# Designing a minibinder for an HTH marR-type domain-containing protein from Chloroflexota

The target is an HTH marR-type domain-containing protein from Chloroflexota; the sequence shown may be one domain of it.

Target sequence: MRPDSLDDSAALAMELLDIVPKVLRQMHTDALNSEILAEPDREDLSEIRTTSGQLSLLRILIERKCCMMQELARQLGVTPSTVTAMVKRLQAQGYLERSRDEADWRTVWVKPTARAQHLVQLYDRGRLASLERRLARLSETEREHLVAALPALRHLIEG

Starting binder, 88 residues: RTKLEKLYDKKEVSFDDLFDKVLEKFREQGVHERVIQLLKANRFLFEIKLEQIFYESEDTDEFVDKAAYYLKPTVKEYEELYERYLNQ

Backbone model:
């Protein structure tokens, strides 16, 4: 094997590991700073941003409609006590409701509130709007190069 | 509630502040700045576990020590990648 072909992969891996997450973080930052959002919604987004695990938890709940506390712990890969702490914070903020299971008092069900669904919608819209604005600022040549790269990126995901 | 959680609730510390302190601990240990920037760029991979460590830590110093321990294997992986990039 030629040394250059081995090192070419390392150089590309370094660049992708650096650039791709920064693009995603920029969309996150723009969504939180959007002047379109009402002030209460902006404050709520800032609170969630500082505890990113809470945002991940809310997305799971919105996707699944409801979830047991035990399943949240498994999906997030954290301890049950950590999930309990996260849920208590989100409940105090009005983003979810807890209820006990009818058959087993120790089982706790969790559902997202309409407030949580609205907040996540505004955040997702803000991220999309940010990405569209930033893509519109690229030159025609830059957009062409980005489009040409998409098949390779798709292939990386498919393995 | 831990002392760390009370500081967070008072907005006297943020997860950004805490993560920056972890990065500084690695800088003090001699980790190359390029590796530090890779950790920073890929923070999202660690955030859920860092939140667990946050709830398990009494204060900022304990958080930084536990988080650095948790991240050490990743730092080593990024150092090995960086070495291949430079010379191999």
């Amino acid at each position: 094997m030629r040394p250059d072909s081995l090192d070419d992969s390392a150089a590309l891996a370094m660049e992708l590991l650096d650039i791709v997450p920064k693009v995603l973080r920029q969309m996150h930052t723009d969504a939180l700073n959007s002047e379109i959002l009402a002030e209460p919604d902006r404050e709520d987004l800032s609170e969630i941003r500082t505890t990113s695990g809470q945002l991940s938890l809310l997305r799971i709940l919105i996707e699944r409609k409801c979830c047991m506390m035990q399943e949240l712990a498994r999906q997030l890969g954290v301890t049950p006590s950590t999930v309990t702490a996260m849920v208590k914070r989100l409940q105090a903020q009005g983003y979810l409701e807890r209820s006990r299971d009818e058959a087993d008092w120790r089982t706790v069900w969790v559902k997202p509130t309409a407030r949580a669904q609205h907040l996540v919608q505004l955040y997702d819209r803000g991220r999309l709007a940010s990405l569209e604005r930033r893509l519109a600022r690229l030159s025609e040549t830059e957009r062409e190069h980005l489009v040409a790269a998409l098949p390779a990126l798709r292939h990386l995901i498919e393995g | 509630r831990t002392k760390l959680e009370k500081l967070y609730d008072k907005k006297e510390v943020s997860f950004d502040d805490l993560f920056d302190k972890v990065l500084e601990k690695f800088r003090e240990q001699g980790v190359h700045e390029r590796v530090i920037q890779l950790l920073k760029a890929n923070r999202f991979l660690f955030e859920i576990k860092l939140e667990q460590i946050f709830y398990e830590s009494e204060d900022t110093d304990e958080f930084v020590d536990k988080a650095a321990y948790y991240l050490k294997p990743t730092v080593k992986e990024y150092e090995e990648l960086y070495e291949r990039y430079l010379n191999q």

Every structure and every binding outcome described here is computed, not measured.

## 1. Positions 8, 9, 42 and 51

The first round makes four mutations in the binder: glutamate in place of Tyr8, threonine in place of Asp9, glutamine in place of Asn42 and aspartate in place of Glu51. The modelled interface deteriorates badly, and the starting design remains the running best.

In that design, Tyr8 on helix 1 hydrogen-bonds to the target's Thr50 and packs on Thr50, Thr51 and Arg89, while Asp9 forms a salt bridge with Arg89. On helix 3, the side chains of Asn42 and Glu51 hydrogen-bond to the backbone of the target's Leu17 and Gly53. The model no longer places the variant reliably, so its new contacts can't be read. One likely contributor is threonine at position 9, which has no charge to pair with Arg89, but the four mutations aren't separated.

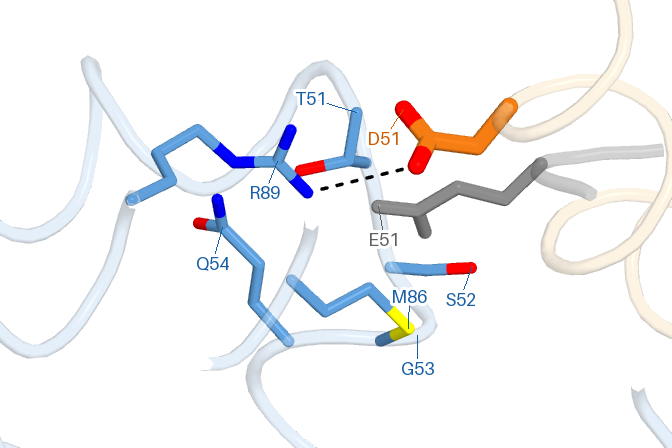
Aspartate in place of Glu51, with the old side chain in gray, the new one in orange and the target's residues, including Gly53 and Met86, in blue. Each close-up shows one of several predicted models, with close polar atoms joined by dashes; the text goes by what most predictions agree on, which may be fewer bonds.

## 2. Positions 41, 51, 81 and 84

This round puts serine in place of Ala41, aspartate in place of Glu51, isoleucine in place of Leu81 and lysine in place of Arg84. It ranks far worse than the running best, which stays unchanged.

Ala41 packs on the target's Lys22, and Leu81 on helix 4 sits against Ala10, Ala13 and Met14. Arg84 is only marginally in contact. Glu51 reaches the backbone of Gly53 and also packs on Met86. Aspartate keeps the charge but is shorter, so it may not span the same distance. That is only an inference, because the variant's placement is uncertain and three other mutations came with it.

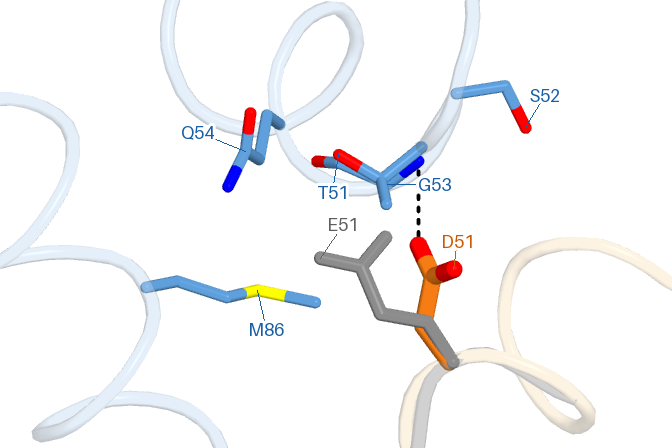
Aspartate in place of Glu51, shown with the target's Ser52, Gly53 and Met86.

## 3. Positions 15 and 60

Here methionine takes the place of Phe15 and valine the place of Thr60. Predicted affinity is essentially unchanged, and neither mutation is carried forward.

Phe15, on helix 2, packs on the target's Thr50 and Thr51. Methionine keeps the contact with Thr50 but not the one with Thr51, which Glu51 of the binder now touches instead. Position 60 has no steady contact with the target before or after. Methionine is also large and nonpolar, which probably explains why the swap is tolerated.

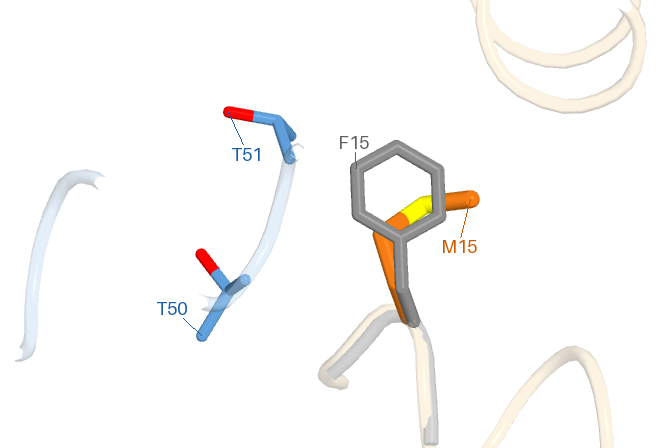
Methionine in place of Phe15, beside the target's Thr50 and Thr51.

## 4. Positions 15, 48, 55 and 81

Four mutations are combined: tryptophan in place of Phe15, leucine in place of Ile48, lysine in place of Tyr55 and isoleucine in place of Leu81. Predicted affinity is far lower, and the running best holds.

Before the change, Ile48 packs on the target's Leu76, and Tyr55 both packs on Ala85 and hydrogen-bonds to Arg89. Lysine at 55 would bring a positive charge towards the positive Arg89, a plausible source of repulsion. Still, the model finds no dependable arrangement for this variant, and the share owed to each mutation is unknown.

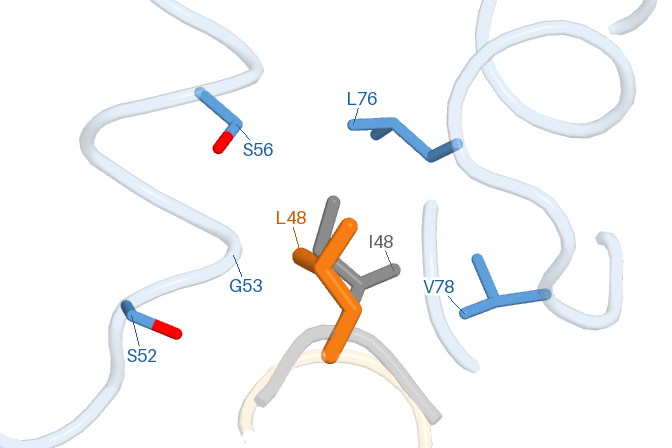
Leucine in place of Ile48, with the target's Ser56, Leu76 and Val78 among the residues drawn.

## 5. Positions 51 and 52

Two neighbours on helix 3 change: arginine in place of Glu51 and tyrosine in place of Gln52. The result ranks far worse, so both original residues stay.

Gln52 is well used in the running best. Its side chain hydrogen-bonds to the backbone of the target's Thr79 and packs on Val78, Thr79 and Thr82. Next to it, Glu51 hydrogen-bonds to the backbone of Gly53. Tyrosine is much bulkier than glutamine and may not fit the same space, while arginine reverses the charge at 51. The binding position becomes unreliable in the model, which leaves the two effects entangled.

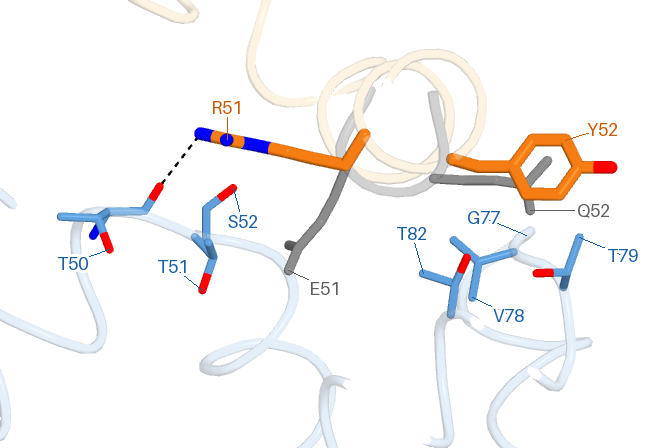
Arginine in place of Glu51 and tyrosine in place of Gln52, near the target's Gly77, Val78, Thr79 and Thr82.

## 6. Positions 49, 55, 82 and 85

The mutations are phenylalanine in place of Lys49, leucine in place of Tyr55, asparagine in place of Tyr82 and phenylalanine in place of Tyr85. The modelled interface deteriorates, though not drastically, and none of the four is kept.

This variant can be read in detail. Phenylalanine at 49 loses the hydrogen bond to the backbone of the target's Gly77. Leucine at 55 still packs on Ala85 but no longer bonds to Arg89, and asparagine at 82 has little left of the packing on Met14. Phenylalanine at 85, by contrast, keeps its contacts with Ala11 and Met14. Lost polar contacts and lost packing probably both contribute, and a new hydrogen bond from Gln52 to Thr82 doesn't make up for them.

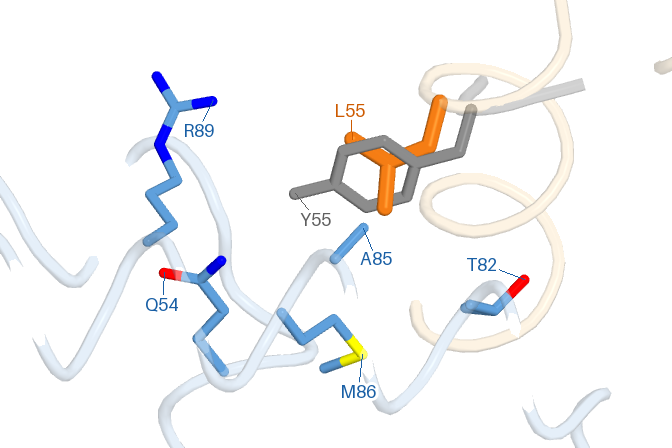
Leucine in place of Tyr55, with the target's Ala85, Met86 and Arg89 among the residues drawn.

## 7. Positions 38 and 42

Valine replaces Leu38 and tryptophan replaces Asn42. This pair ranks worse than the running best, which is retained.

Leu38 packs on the target's Met14, Leu17 and Asp18; valine only grazes Leu17. Tryptophan at 42 keeps the hydrogen bond to the backbone of Leu17 and the packing on Pro21, and adds packing on Leu17. Nearby, however, the binder's Phe44 loses its contact with Pro21. The smaller valine side chain probably leaves part of the surface uncovered, although the pair was not tested apart.

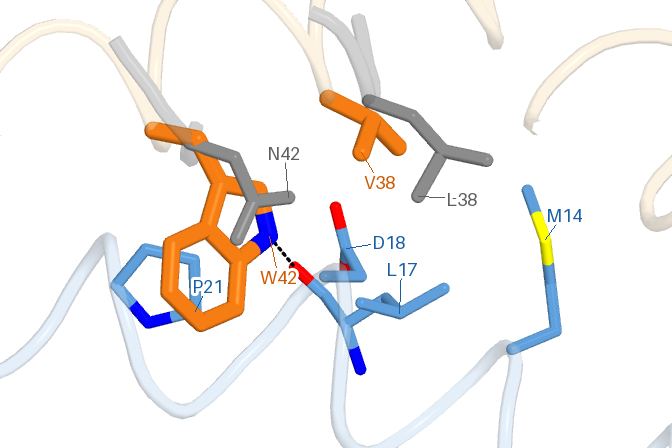
Valine in place of Leu38 and tryptophan in place of Asn42, around the target's Met14, Leu17, Asp18 and Pro21.

## 8. Positions 15, 55, 56 and 85

This round brings tyrosine in place of Phe15, lysine in place of Tyr55, asparagine in place of Glu56 and valine in place of Tyr85. Predicted affinity drops a long way, and the running best does not change.

Tyr85, on helix 4, packs on the target's Ala11 and Met14, and Glu56 makes only slight contact with Thr79. Valine is nonpolar but much smaller than tyrosine, so it may cover less of that patch. Lysine at 55 again puts positive charge near Arg89. With no trustworthy placement for the variant, neither idea can be confirmed.

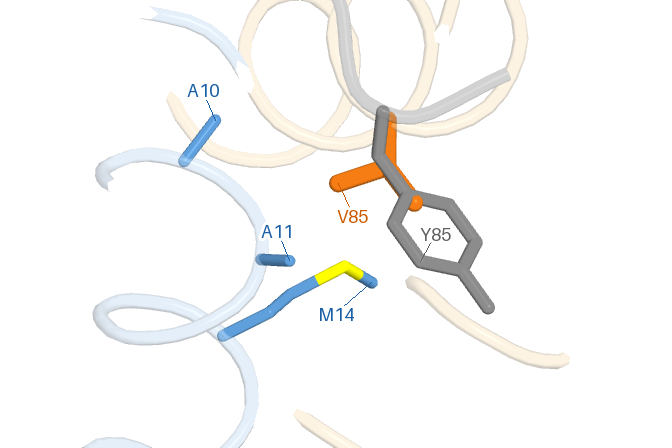
Valine in place of Tyr85, facing the target's Ala10, Ala11 and Met14.

## 9. Positions 8, 9, 49 and 84

Histidine comes in for Tyr8, tyrosine for Asp9, serine for Lys49 and histidine for Arg84. The modelled interface is far worse, and all four original residues remain.

Tyrosine at 9 can't supply the negative charge that Asp9 offers the target's Arg89, a likely weakness. Serine at 49 is also much shorter than the lysine that reaches the backbone of Gly77. The model is unsure where this variant sits, so these remain partial explanations for a bundled result.

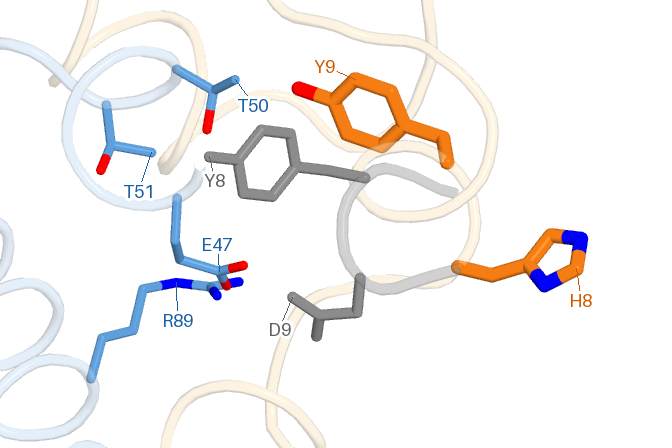
Histidine in place of Tyr8 and tyrosine in place of Asp9, laid onto the earlier design's pose near the target's Thr50, Thr51 and Arg89.

## 10. Positions 2, 32, 44 and 47

The mutations are serine in place of Thr2, proline in place of His32, methionine in place of Phe44 and alanine in place of Glu47. Predicted affinity is higher, and all four are carried forward in a new running best.

The contacts don't explain the gain. Positions 2 and 32 have no steady contact with the target in either design. Phe44 had packed on Pro21, and methionine doesn't. Glu47 had packed on and hydrogen-bonded to Ser52, whereas alanine hardly reaches it. The one addition is packing by Glu51 on Thr51. Those lost contacts are evidently dispensable in the model, but which mutation helps is unresolved.

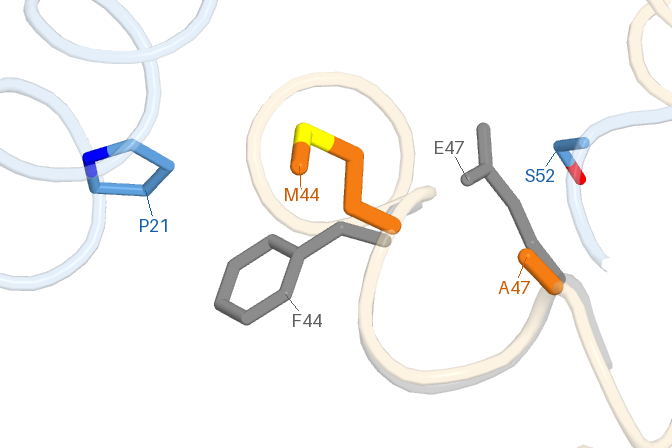
Methionine in place of Phe44 and alanine in place of Glu47, with the target's Pro21 and Ser52.

## 11. Positions 34, 52, 82 and 84

Built on the new running best, this variant has tyrosine in place of Arg34, asparagine in place of Gln52, isoleucine in place of Tyr82 and threonine in place of Arg84. It ranks far worse and is set aside.

Arg34 packs on the target's Met14 and forms a salt bridge with Asp18, which tyrosine cannot replace. Asparagine has the same amide group as glutamine but is shorter, and so may fall short of the backbone of Thr79. The variant has no well-defined placement, and the mutations can't be weighed individually.

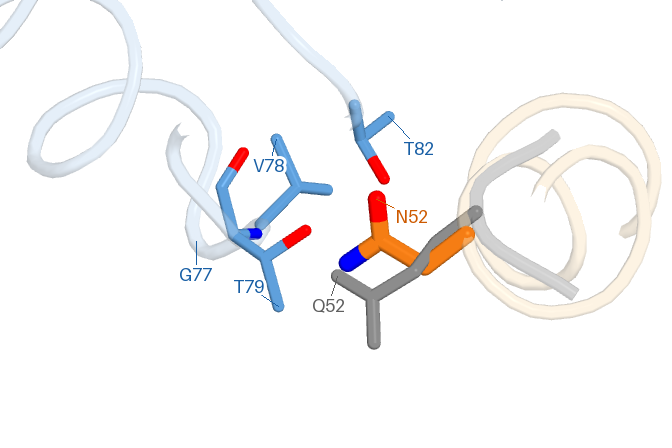
Asparagine in place of Gln52, laid onto the earlier design's pose beside the target's Val78, Thr79 and Thr82.

## 12. Positions 11 and 69

Glycine replaces Lys11 and aspartate replaces Tyr69. The predicted ranking is about level with the running best, so neither mutation is adopted.

Neither position has a steady contact with the target, before or after, which fits the small effect. Elsewhere, Glu51 gains a hydrogen bond to Thr51 while Phe15 loses its packing on Thr50.

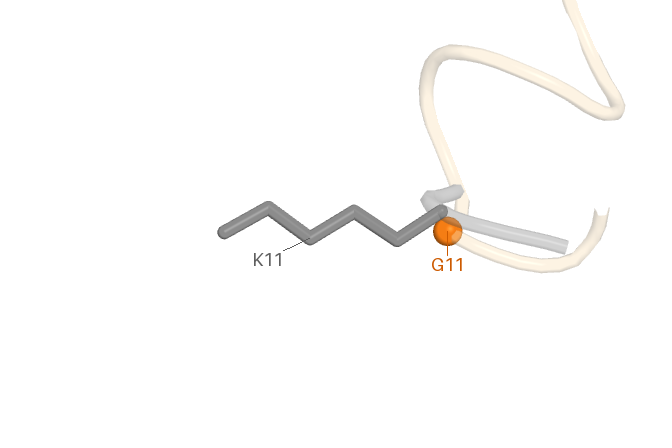
Glycine in place of Lys11, with no target residue close enough to be drawn.

## 13. Positions 41 and 47

Leucine is placed at Ala41 and arginine at Ala47, the alanine brought in during round 10. The modelled interface deteriorates sharply, and both alanines stay.

Ala41 packs on the target's Lys22, and Ala47 lies at the edge of contact with Ser52. Both replacements are much larger, so crowding is a reasonable suspicion. The uncertain placement prevents a firmer reading or a division of blame.

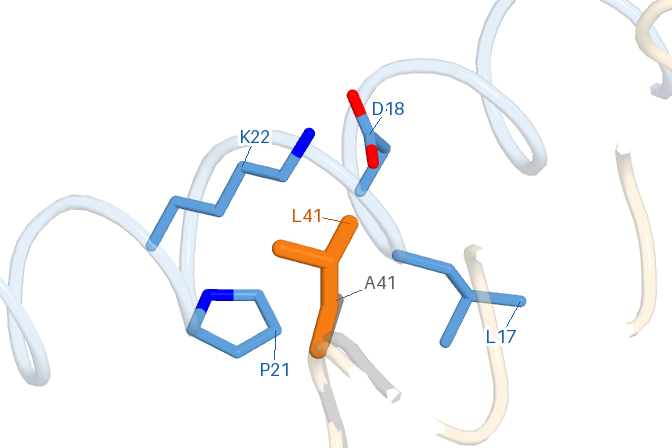
Leucine in place of Ala41, laid onto the earlier design's pose near the target's Leu17, Pro21 and Lys22.

## 14. Positions 8 and 85

Phenylalanine takes over from Tyr8 and glutamate from Tyr85. Predicted affinity is far lower, and the running best survives.

Phenylalanine still packs on the target's Arg89 but, lacking a hydroxyl, loses the hydrogen bond to Thr50. Glutamate keeps contact with Met14 and gives up Ala11. A charged side chain probably suits this nonpolar patch poorly, but the pair doesn't show which mutation costs more.

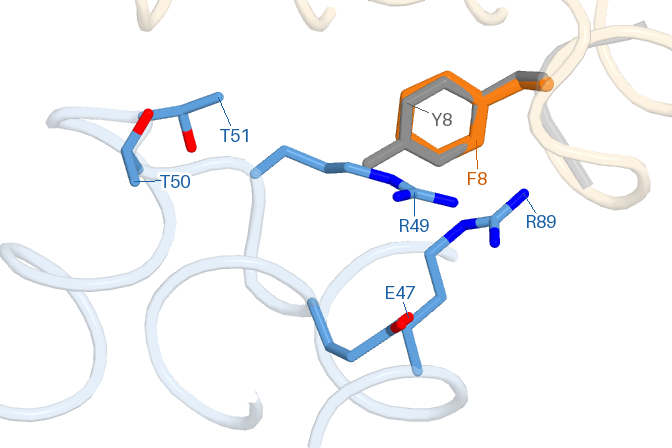
Phenylalanine in place of Tyr8, with the target's Thr50, Thr51 and Arg89 among the residues drawn.

## 15. Positions 43 and 78

Glutamine replaces Arg43 and phenylalanine replaces Tyr78. This variant ranks better, and both mutations enter the running best.

Position 43 has no steady contact with the target in either design. Tyr78 barely meets Leu17, whereas phenylalanine packs on it, a good match between nonpolar side chains that may contribute to the gain. The improvement comes despite the loss of Arg34's salt bridge with Asp18 and of packing by Phe15 on Thr50 and Glu51 on Thr51. The contribution of glutamine at 43 is not isolated.

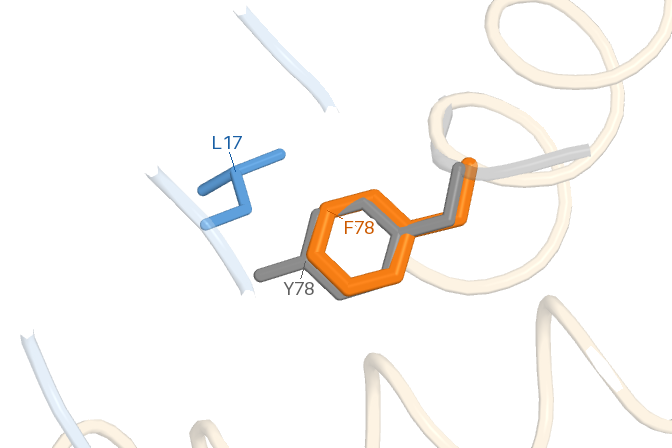
Phenylalanine in place of Tyr78, packed near the target's Leu17.

## The best design

The overall best is the round 15 design, which combines the mutations of rounds 10 and 15. It ranks far better than the start, and its predicted interface is confident.

Final binder: RSKLEKLYDKKEVSFDDLFDKVLEKFREQGVPERVIQLLKANQMLFAIKLEQIFYESEDTDEFVDKAAYYLKPTVKEFEELYERYLNQ

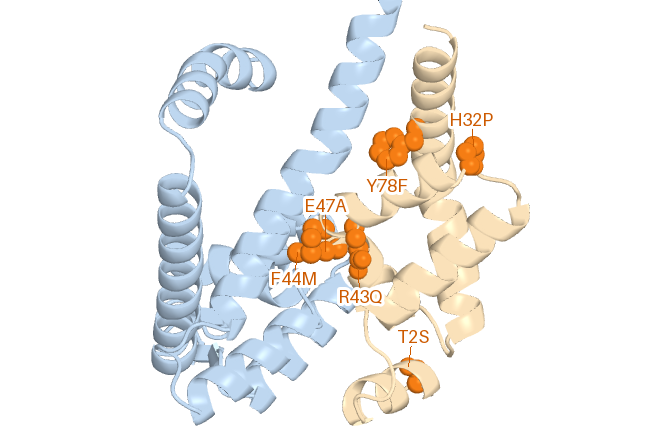
The whole final complex, with the target in pale blue, the binder in pale orange and the side chains that differ from the start as orange spheres.

## What this target wants from a binder

The predictions favor an acid at position 9 and a tyrosine at 8, which together engage the target's Arg89 and Thr50. Tyr55 adds packing on Ala85 and a hydrogen bond to Arg89; lysine there appears only in variants that fare far worse.

Along helix 3, they favor Asn42, Glu51 and Gln52, whose side chains reach the backbone of Leu17, Gly53 and Thr79. Every tested change at these positions comes in a losing combination, including the shorter aspartate at 51 and asparagine at 52.

The target's Ala10, Ala11, Ala13, Met14 and Leu17 call for broad, mostly nonpolar side chains: leucine at 38 and 81, phenylalanine at 78, and tyrosine at 82 and 85. Small or charged replacements are best avoided here, though none was tested alone.

Position 15 tolerates methionine, and the contacts of Phe44 and Glu47 can be given up. Small residues look safer at 41 and 47. Away from the interface, the paired changes at 11 and 69 make little difference. Because most mutations were tested in groups, these are preferences to test further, not settled rules.